# Reshaping a nanobody against MLP328

The target was MLP-like protein 328 (MLP328) from Arabidopsis thaliana. The site comprised several strands, chiefly the one nearest the N-terminus, with adjoining helix and loop residues.

Target sequence: MATSGTYVTEVPLKGSAEKHYKRWRSENHLFPDAIGHHIQGVTIHDGEWDSHGAIKIWNYTCDGKPEVFKERREIDDENMAVTFRGLEGHVMEQLKVYDVIFQFIQKSPDDIICKITMIWEKQNDDMPEPSNYMKFVKSLAADMDDHVLKA

Starting nanobody: AVQLQASGGGFVQPGGSLRLSCAASGFTFSDYAMGWFRQAPGKEREFVSAISWSGDSTWYADSVKGRFTISRDNSKNTVYLQMNSLRAEDTATYYCAADEWITYSTPKEYDYWGQGTQVTVSS

Computed backbone of the complex, before any changes:
């Protein structure tokens, strides 16, 4: 019997919510240079870097294992939120649904929150919950922080 | 040696109120989301409510929305559940749990669990 759920967390970041949002929304080509121990590559499969509905392929290392992930993004500029909707990849062997929402919220002039929502459904009851992937995406947001401020 | 100590349960009539507390030690409380779960005899453990590490985000099961309020005091390492308008179906053992993020809709392996406190709602 399949199990589904939702994880939600908040990562405190510094600077401008708009600049952090732009990085995740439009500038994924900068990820390998900024956080290359996590993300080794990002390529466009369809669309443009800044397009709603674009399909991108991520090469990353999670728990010491190199993996590949293909996603379609949905852009919500009004809420400064981008959704990565899982299409294919190693994570999709564990999950039949894997959607990750990154929303950037300005709390004060120099303090922001990245709210991360992960919506998931296991392929089957034998699969683990995706806690390792939640830890991974938290670390991406946290580690990207210093590199947005420099931009 | 992480400890989550839930208290404040008891016997109450329908329509009554209780406030549960969960005191935490052995970890950095302000880094963790906190949740309340409940389990009635013969039933699976179910999600009740959760609160983010900062307290800015809260979540409630549909069955308790509008009646229960979760809050936290990071200076006292304590999470609370204010339960109002209690009903017989709220009778259960209530457990607090801690994890790096909020989980709801299904039972989840939170990093740490408390022993629970009994709430009995009966006329």
């Amino acid at each position: 019997m399949a199990t589904s759920g939702t994880y939600v967390t908040e990562v405190p970041l510094k600077g401008s919510a708009e600049k952090h949002y732009k990085r995740w929304r439009s500038e994924n080509h900068l990820f390998p240079d900024a956080i290359g121990h996590h993300i080794q590559g990002v390529t466009i499969h369809d669309g443009e870097w800044d397009s709603h509905g674009a399909i991108k392929i991520w090469n990353y290392t999670c728990d010491g294992k190199p993996e590949v992930f293909k996603e379609r993004r949905e852009i919500d500029d009004e809420n400064m939120a981008v959704t990565f909707r899982g299409l294919e990849g190693h994570v999709m062997e564990q999950l039949k649904v894997y959607d990750v929402i990154f929303q950037f919220i300005q709390k004060s002039p120099d303090d922001i929150i990245c709210k991360i929502t992960m919506i998931w459904e296991k392929q089957n009851d034998d699969m683990p919950e995706p806690s390792n992937y939640m830890k991974f995406v938290k670390s991406l947001a946290a580690d990207m922080d210093d590199h947005v401020l420099k931009a | 040696a992480v400890q989550l100590q839930a208290s404040g349960g008891g016997f109450v009539q329908p329509g009554g109120s209780l406030r549960l507390s969960c005191a935490a030690s052995g970890f950095t409380f302000s880094d963790y989301a906190m949740g309340w779960f409940r389990q009635a005899p013969g039933k699976e453990r179910e999600f009740v409510s959760a609160i983010s590490w900062s307290g800015d985000s809260t979540w409630y099961a549909d069955s308790v929305k509008g009646r229960f309020t979760i809050s936290r005091d990071n200076s006292k390492n304590t999470v609370y559940l204010q339960m109002n308008s209690l009903r017989a179906e709220d009778t259960a053992t209530y457990y607090c749990a801690a994890d790096e993020w909020i989980t709801y809709s299904t039972p989840k392996e939170y990093d740490y669990w408390g022993q629970g406190t009994q709430v009995t709602v009966s006329s």

All structures and binding effects described here were computed, not measured in a laboratory. Residues were numbered sequentially along each chain, without an antibody scheme. Each step altered the working design, the best binder so far, beginning with a nanobody that could not be reliably placed on the target.

## Step 1: Trp53 to Lys, Trp101 to Tyr

When these substitutions were made, predicted recognition of the target remained equally poor. Changing CDR2 and CDR3 together produced no dependable pose, so neither substitution was kept.

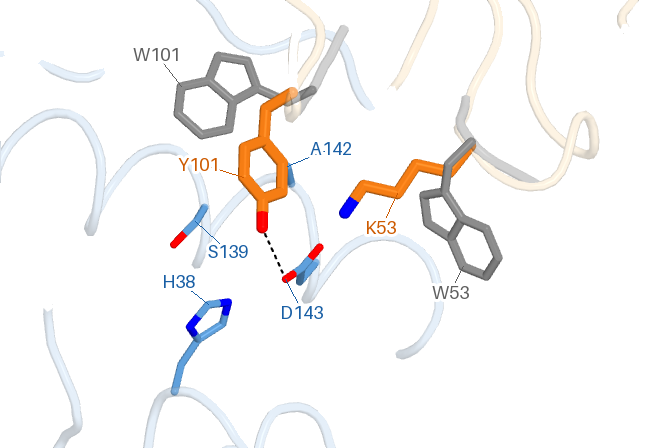
Trp53 to Lys and Trp101 to Tyr, overlaid near target His38, Ser139 and Asp143, with old side chains gray, new ones orange and target residues blue. The close-ups each come from a single predicted structure, whose polar contacts are dashed; some don't hold up in repeat predictions, and the text doesn't count them.

## Step 2: Asp31 to Tyr, Trp59 to Tyr

This pair seemed to enhance predicted affinity, and both were kept. A credible pose emerged, in which Tyr59 in CDR2 lay against target Val8 and hydrogen-bonded to target Lys115, roles suited to a ring bearing a hydroxyl. Tyr31 in CDR1 made no lasting contact.

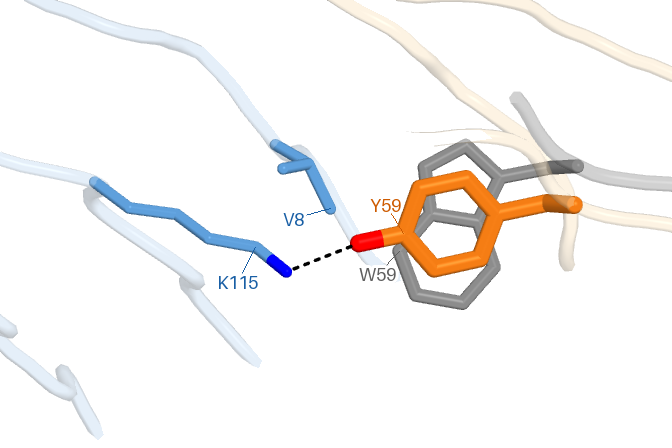
Trp59 to Tyr, beside target Val8 and Lys115.

## Step 3: Tyr31 to Asp, Trp101 to Tyr, Thr106 to Ser

Within the binder, these changes decreased computed affinity and were discarded. Trp101 had rested against target Tyr7, Thr9, Ser131, Met134, Lys135 and Lys138, bridging strand and helix. The pose now became uncertain, perhaps because the smaller tyrosine could not span that surface.

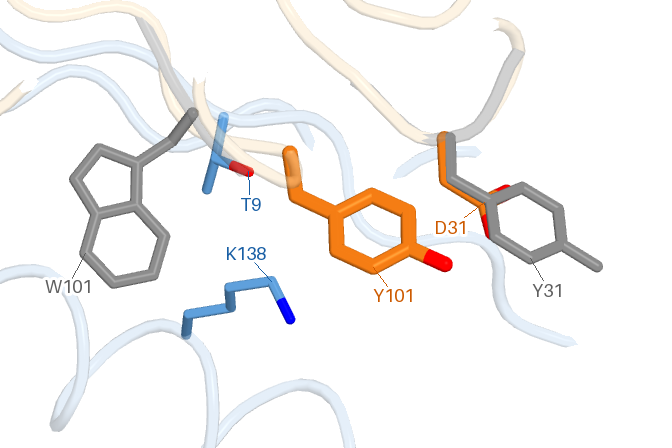
Trp101 to Tyr and Tyr31 to Asp, overlaid near target Thr9 and Lys138.

## Step 4: Tyr31 to Asp, Glu100 to Asp

Two aspartates were tried; modelled binding rose, and both stayed. Position 31 still lacked a steady partner, and position 100 in CDR3 only grazed the target. Binder Glu109 gained contact with target Glu129, while Ile102 lost its packing against target Val8. These shifts did not clearly explain the gain.

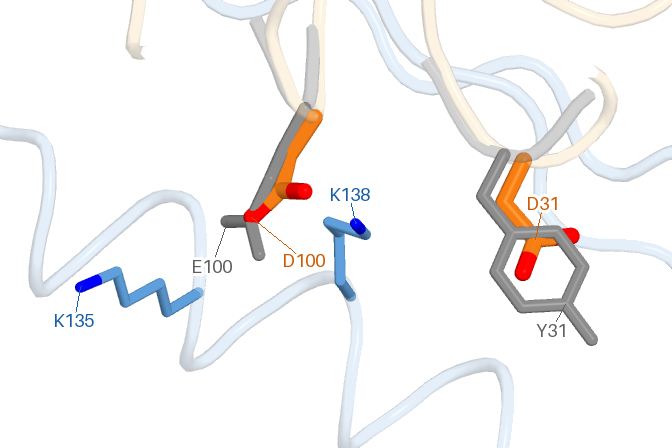
Glu100 to Asp and Tyr31 to Asp, with target Lys135 and Lys138.

## Step 5: Asp100 to Glu, Trp101 to Tyr, Glu109 to Gln

With these applied, predicted binding was greatly reduced, and the working design stood. Gln109 removed a negative charge that had sat near target Glu129, yet no reliable pose survived. Losing Trp101 was again a plausible cause, though it was not tested alone.

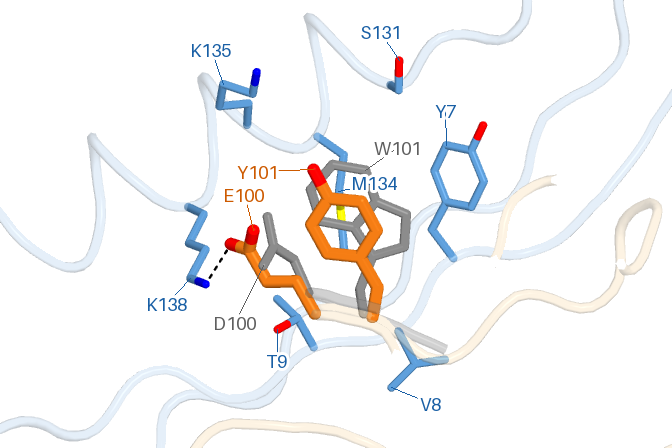
Trp101 to Tyr and Asp100 to Glu, near target Tyr7, Met134 and Lys138.

## Step 6: Asp100 to Glu, Thr106 to Ser

Once this pair was introduced, computed recognition continued almost unaltered, and neither was adopted. Both CDR3 positions only brushed the target before and after, although Ile102 regained its packing against target Val8.

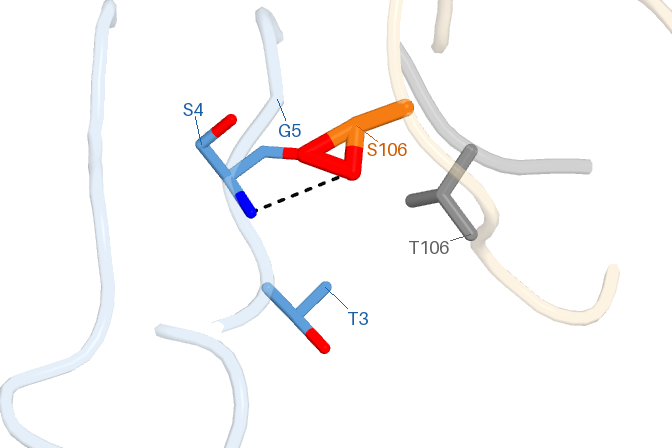
Thr106 to Ser, overlaid near target Thr3, Ser4 and Gly5.

## Step 7: Ala50 to Thr, Asp100 to Glu

These substitutions seemed to enhance modelled affinity slightly and were carried forward. Position 50 in CDR2 made no consistent contact with either side chain. Ile102 again met target Val8, but that had brought no gain in step 6, leaving the cause unclear.

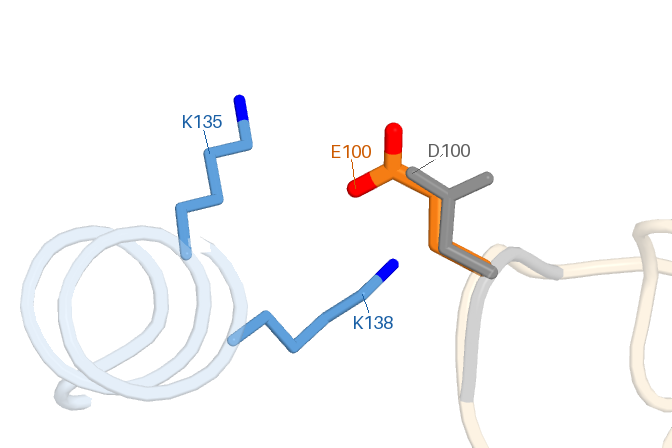
Asp100 to Glu, near target Lys135 and Lys138.

## Step 8: Thr50 to Ala, Thr103 to Arg

In the nanobody, these changes scarcely altered predicted affinity and were not retained. Arg103 in CDR3 preserved threonine's contact with target Tyr7 and added a salt bridge to target Glu129. A new charge pair thus did not guarantee improvement.

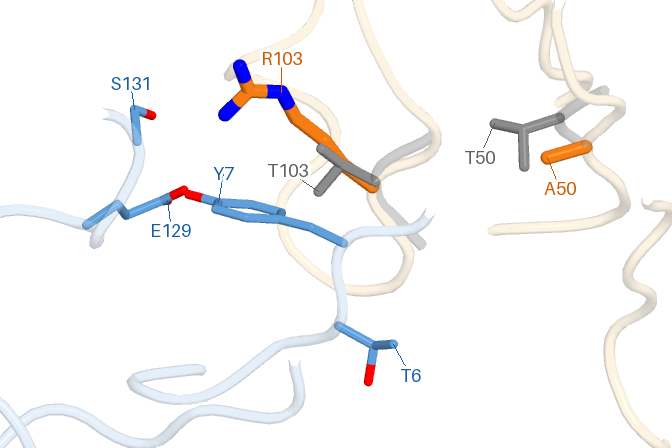
Thr103 to Arg and Thr50 to Ala, with target Tyr7 and Glu129.

## Step 9: Thr50 to Ala, Ile102 to Val

This combination was tried; computed binding rose slightly, and it became the working design. Like isoleucine, Val102 packed against target Val8 and shared a backbone hydrogen bond with it. Both β-branched residues suit strand pairing, and the unchanged contacts left the small gain unexplained.

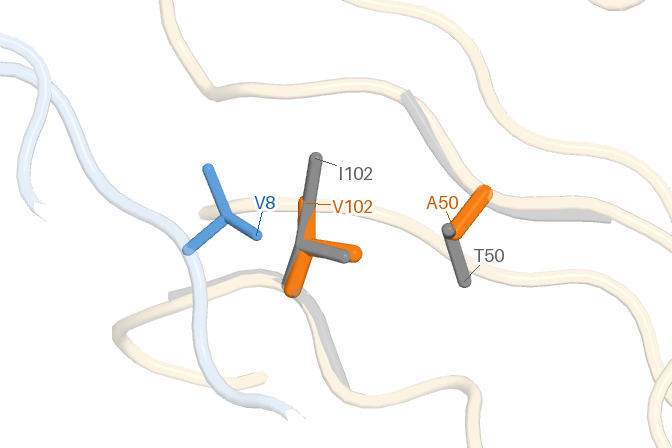
Ile102 to Val and Thr50 to Ala, with target Val8.

## Step 10: Val102 to Ile, Lys108 to Arg

With both in place, expected binding was reduced, so neither was kept. Arg108 in CDR3 retained lysine's contacts with target Tyr7 and Glu129 and formed a salt bridge to the latter. Ile102 preserved valine's interactions, so no lost contact accounted for the decline.

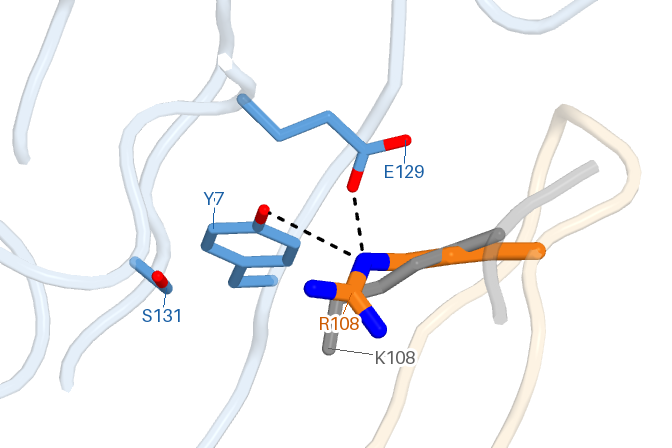
Lys108 to Arg, beside target Tyr7, Glu129 and Ser131.

## Step 11: Val102 to Ile, Thr106 to Leu

When these were made, predicted recognition deteriorated, and both were dropped. Ile102 kept its backbone bond to target Val8 but lost the packing. Leu106 merely skimmed target Ala2 and Ser4, probably leaving its hydrophobic side chain exposed.

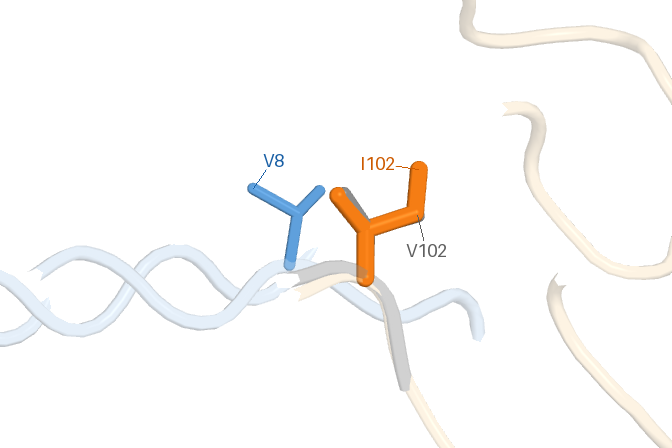
Val102 to Ile, beside target Val8.

## Step 12: Ala33 to Val, Val102 to Ile

The pair seemed to diminish computed affinity sharply and was rejected. No trustworthy pose remained. Ala33 in CDR1 had made no steady target contact, but isoleucine had been tolerated at 102, suggesting that extra bulk at 33 disturbed the binder's own loops.

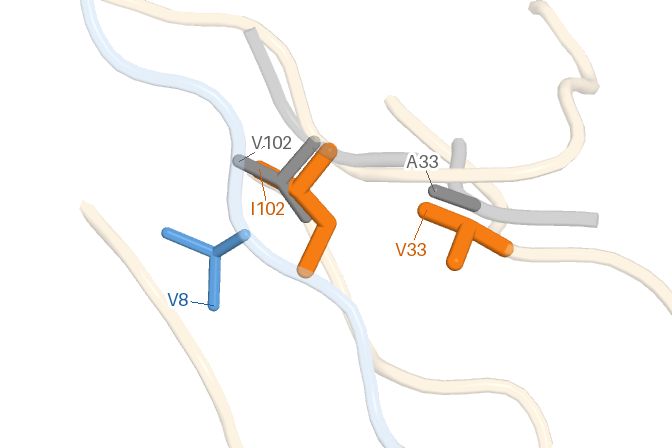
Val102 to Ile and Ala33 to Val, with target Val8.

## Step 13: Glu100 to Gln, Tyr104 to Thr, Ser105 to Val

Within CDR3, these changes greatly decreased predicted affinity and were abandoned. Tyr104 and Ser105 had lain against target Thr6 and Gly5, respectively; now the binder could not be placed reliably. Adjacent β-branched replacements may have restricted the loop's shape.

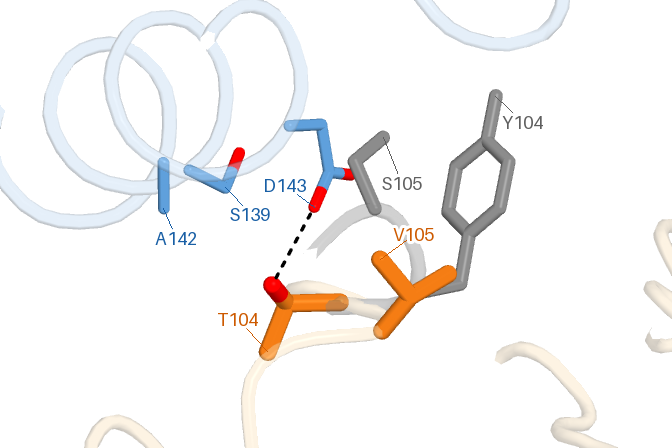
Tyr104 to Thr and Ser105 to Val, overlaid near target Ser139, Ala142 and Asp143.

## Step 14: Thr103 to Arg, Tyr104 to Leu, Ser105 to Gly

This trio was tried; modelled binding rose, and all were adopted. Arg103 added a hydrogen bond to target Tyr7 and a salt bridge to target Glu129. Leu104 kept the packing against target Thr6 and gained a backbone hydrogen bond with it.

Gly105 made little contact, but its flexibility may have let Thr106 settle against target Trp120 and Glu129. No single substitution could be credited.

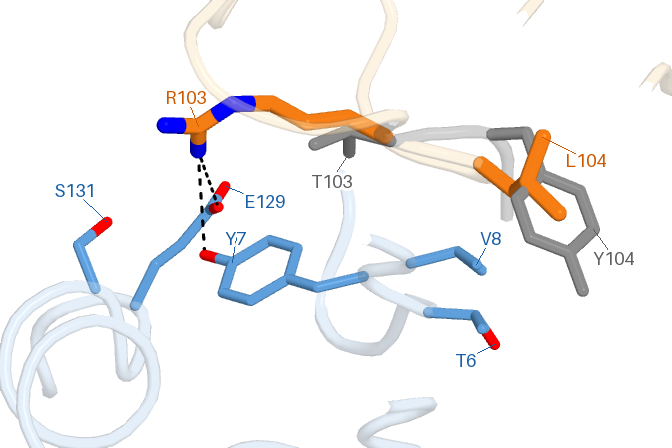
Thr103 to Arg and Tyr104 to Leu, beside target Thr6, Tyr7 and Glu129.

## Step 15: Ser57 to Thr

With this CDR2 substitution applied, predicted binding was reduced, so serine stayed. Both residues hydrogen-bonded to target Glu10, but Thr106 lost its packing against target Trp120 and Glu129. The added methyl group possibly shifted how the binder sat.

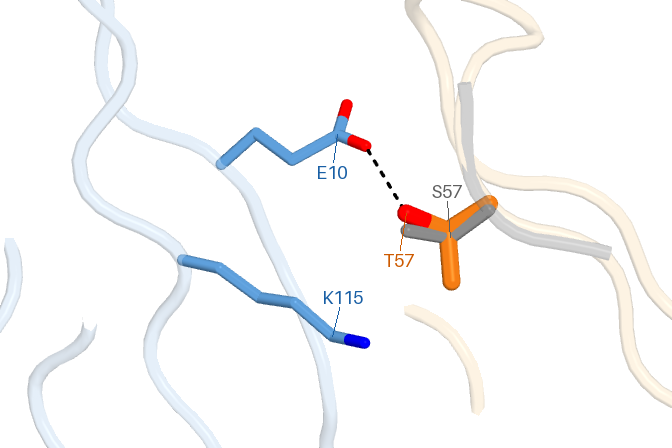
Ser57 to Thr, near target Glu10 and Lys115.

## Step 16: Asp56 to Glu, Trp101 to Gln, Gly105 to Trp

After these substitutions, computed recognition deteriorated severely, and none was kept. Asp56 in CDR2 had formed a salt bridge with target Lys107. The pose became unreliable, plausibly because glutamine lacked Trp101's broad ring, though lengthening residue 56 or crowding position 105 could also have contributed.

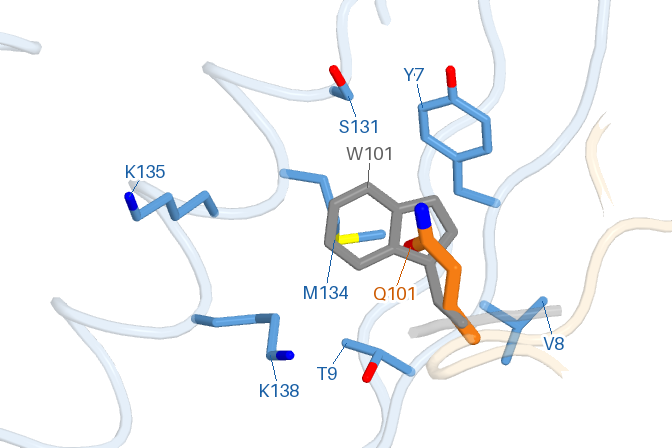
Trp101 to Gln, near target Tyr7, Met134 and Lys138.

## Step 17: Ser57 to Thr, Thr106 to Ser

These exchanges seemed to diminish modelled affinity and were set aside. Ser106 hydrogen-bonded to target Glu129 but gave up packing against target Ala2. Binder Trp53 gained a hydrogen bond to target Glu10 and lost its packing against target Pro12. Thr57, unfavorable alone, was the likelier cause.

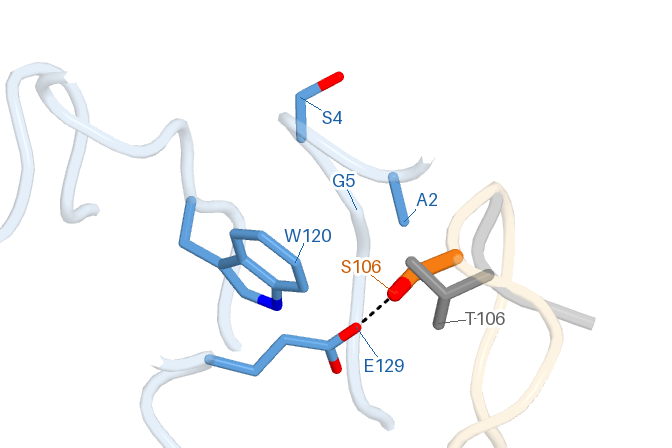
Thr106 to Ser, near target Ala2, Trp120 and Glu129.

## Step 18: Val102 to Ile, Thr106 to Ser

Within the binder, these changes left predicted affinity about the same, and the working design stood. Ile102 maintained the interactions with target Val8. Ser106 traded threonine's packing for a hydrogen bond to target Glu129, perhaps a roughly even exchange.

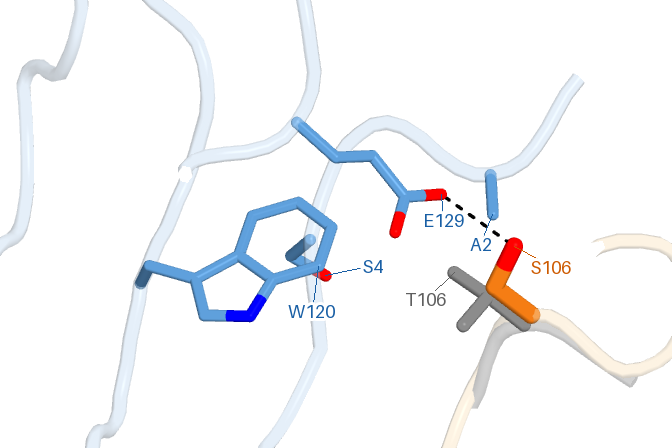
Thr106 to Ser, beside target Ser4, Trp120 and Glu129.

## The final design and what the target favored

The best design came from step 14 and was predicted to bind far better than the start, with moderate confidence in its interface. Its net substitutions were Trp59 to Tyr, Ile102 to Val, Thr103 to Arg, Tyr104 to Leu and Ser105 to Gly.

Final sequence: AVQLQASGGGFVQPGGSLRLSCAASGFTFSDYAMGWFRQAPGKEREFVSAISWSGDSTYYADSVKGRFTISRDNSKNTVYLQMNSLRAEDTATYYCAADEWVRLGTPKEYDYWGQGTQVTVSS

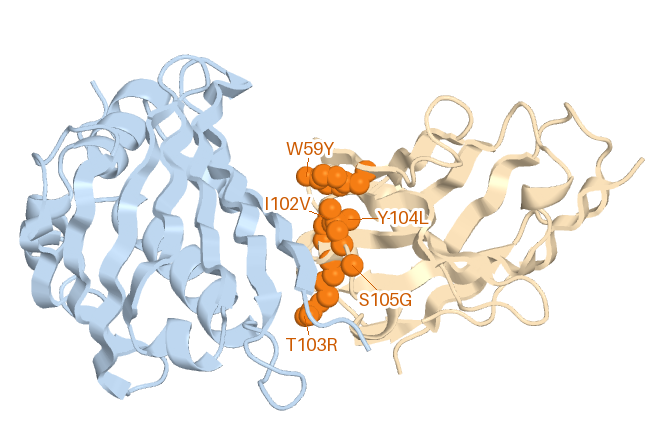
The final complex, with the target pale blue, the binder pale orange and side chains differing from the start as orange spheres.

The predictions favored a CDR3 that paired with the target's first strand, Val102 and Leu104 making backbone bonds to target Val8 and Thr6. A large aromatic, Trp101, spanned strand and helix. Long, positive Arg103 reached target Tyr7 and Glu129, in company with flexible Gly105 and compact Thr106.

In CDR2, the favored design surrounded target Glu10 with small hydroxyl residues: Ser52, Ser54 and Ser57. Aromatic Trp53 and Tyr59 covered target Pro12 and Val8, respectively, and acidic Asp56 met target Lys107.

The predictions disfavored threonine at 57. Less certainly, since these came in combinations, they argued against replacing Trp101, enlarging Ala33, placing valine or tryptophan at 105, or putting leucine at 106. An added salt bridge was not by itself a reason to expect tighter binding.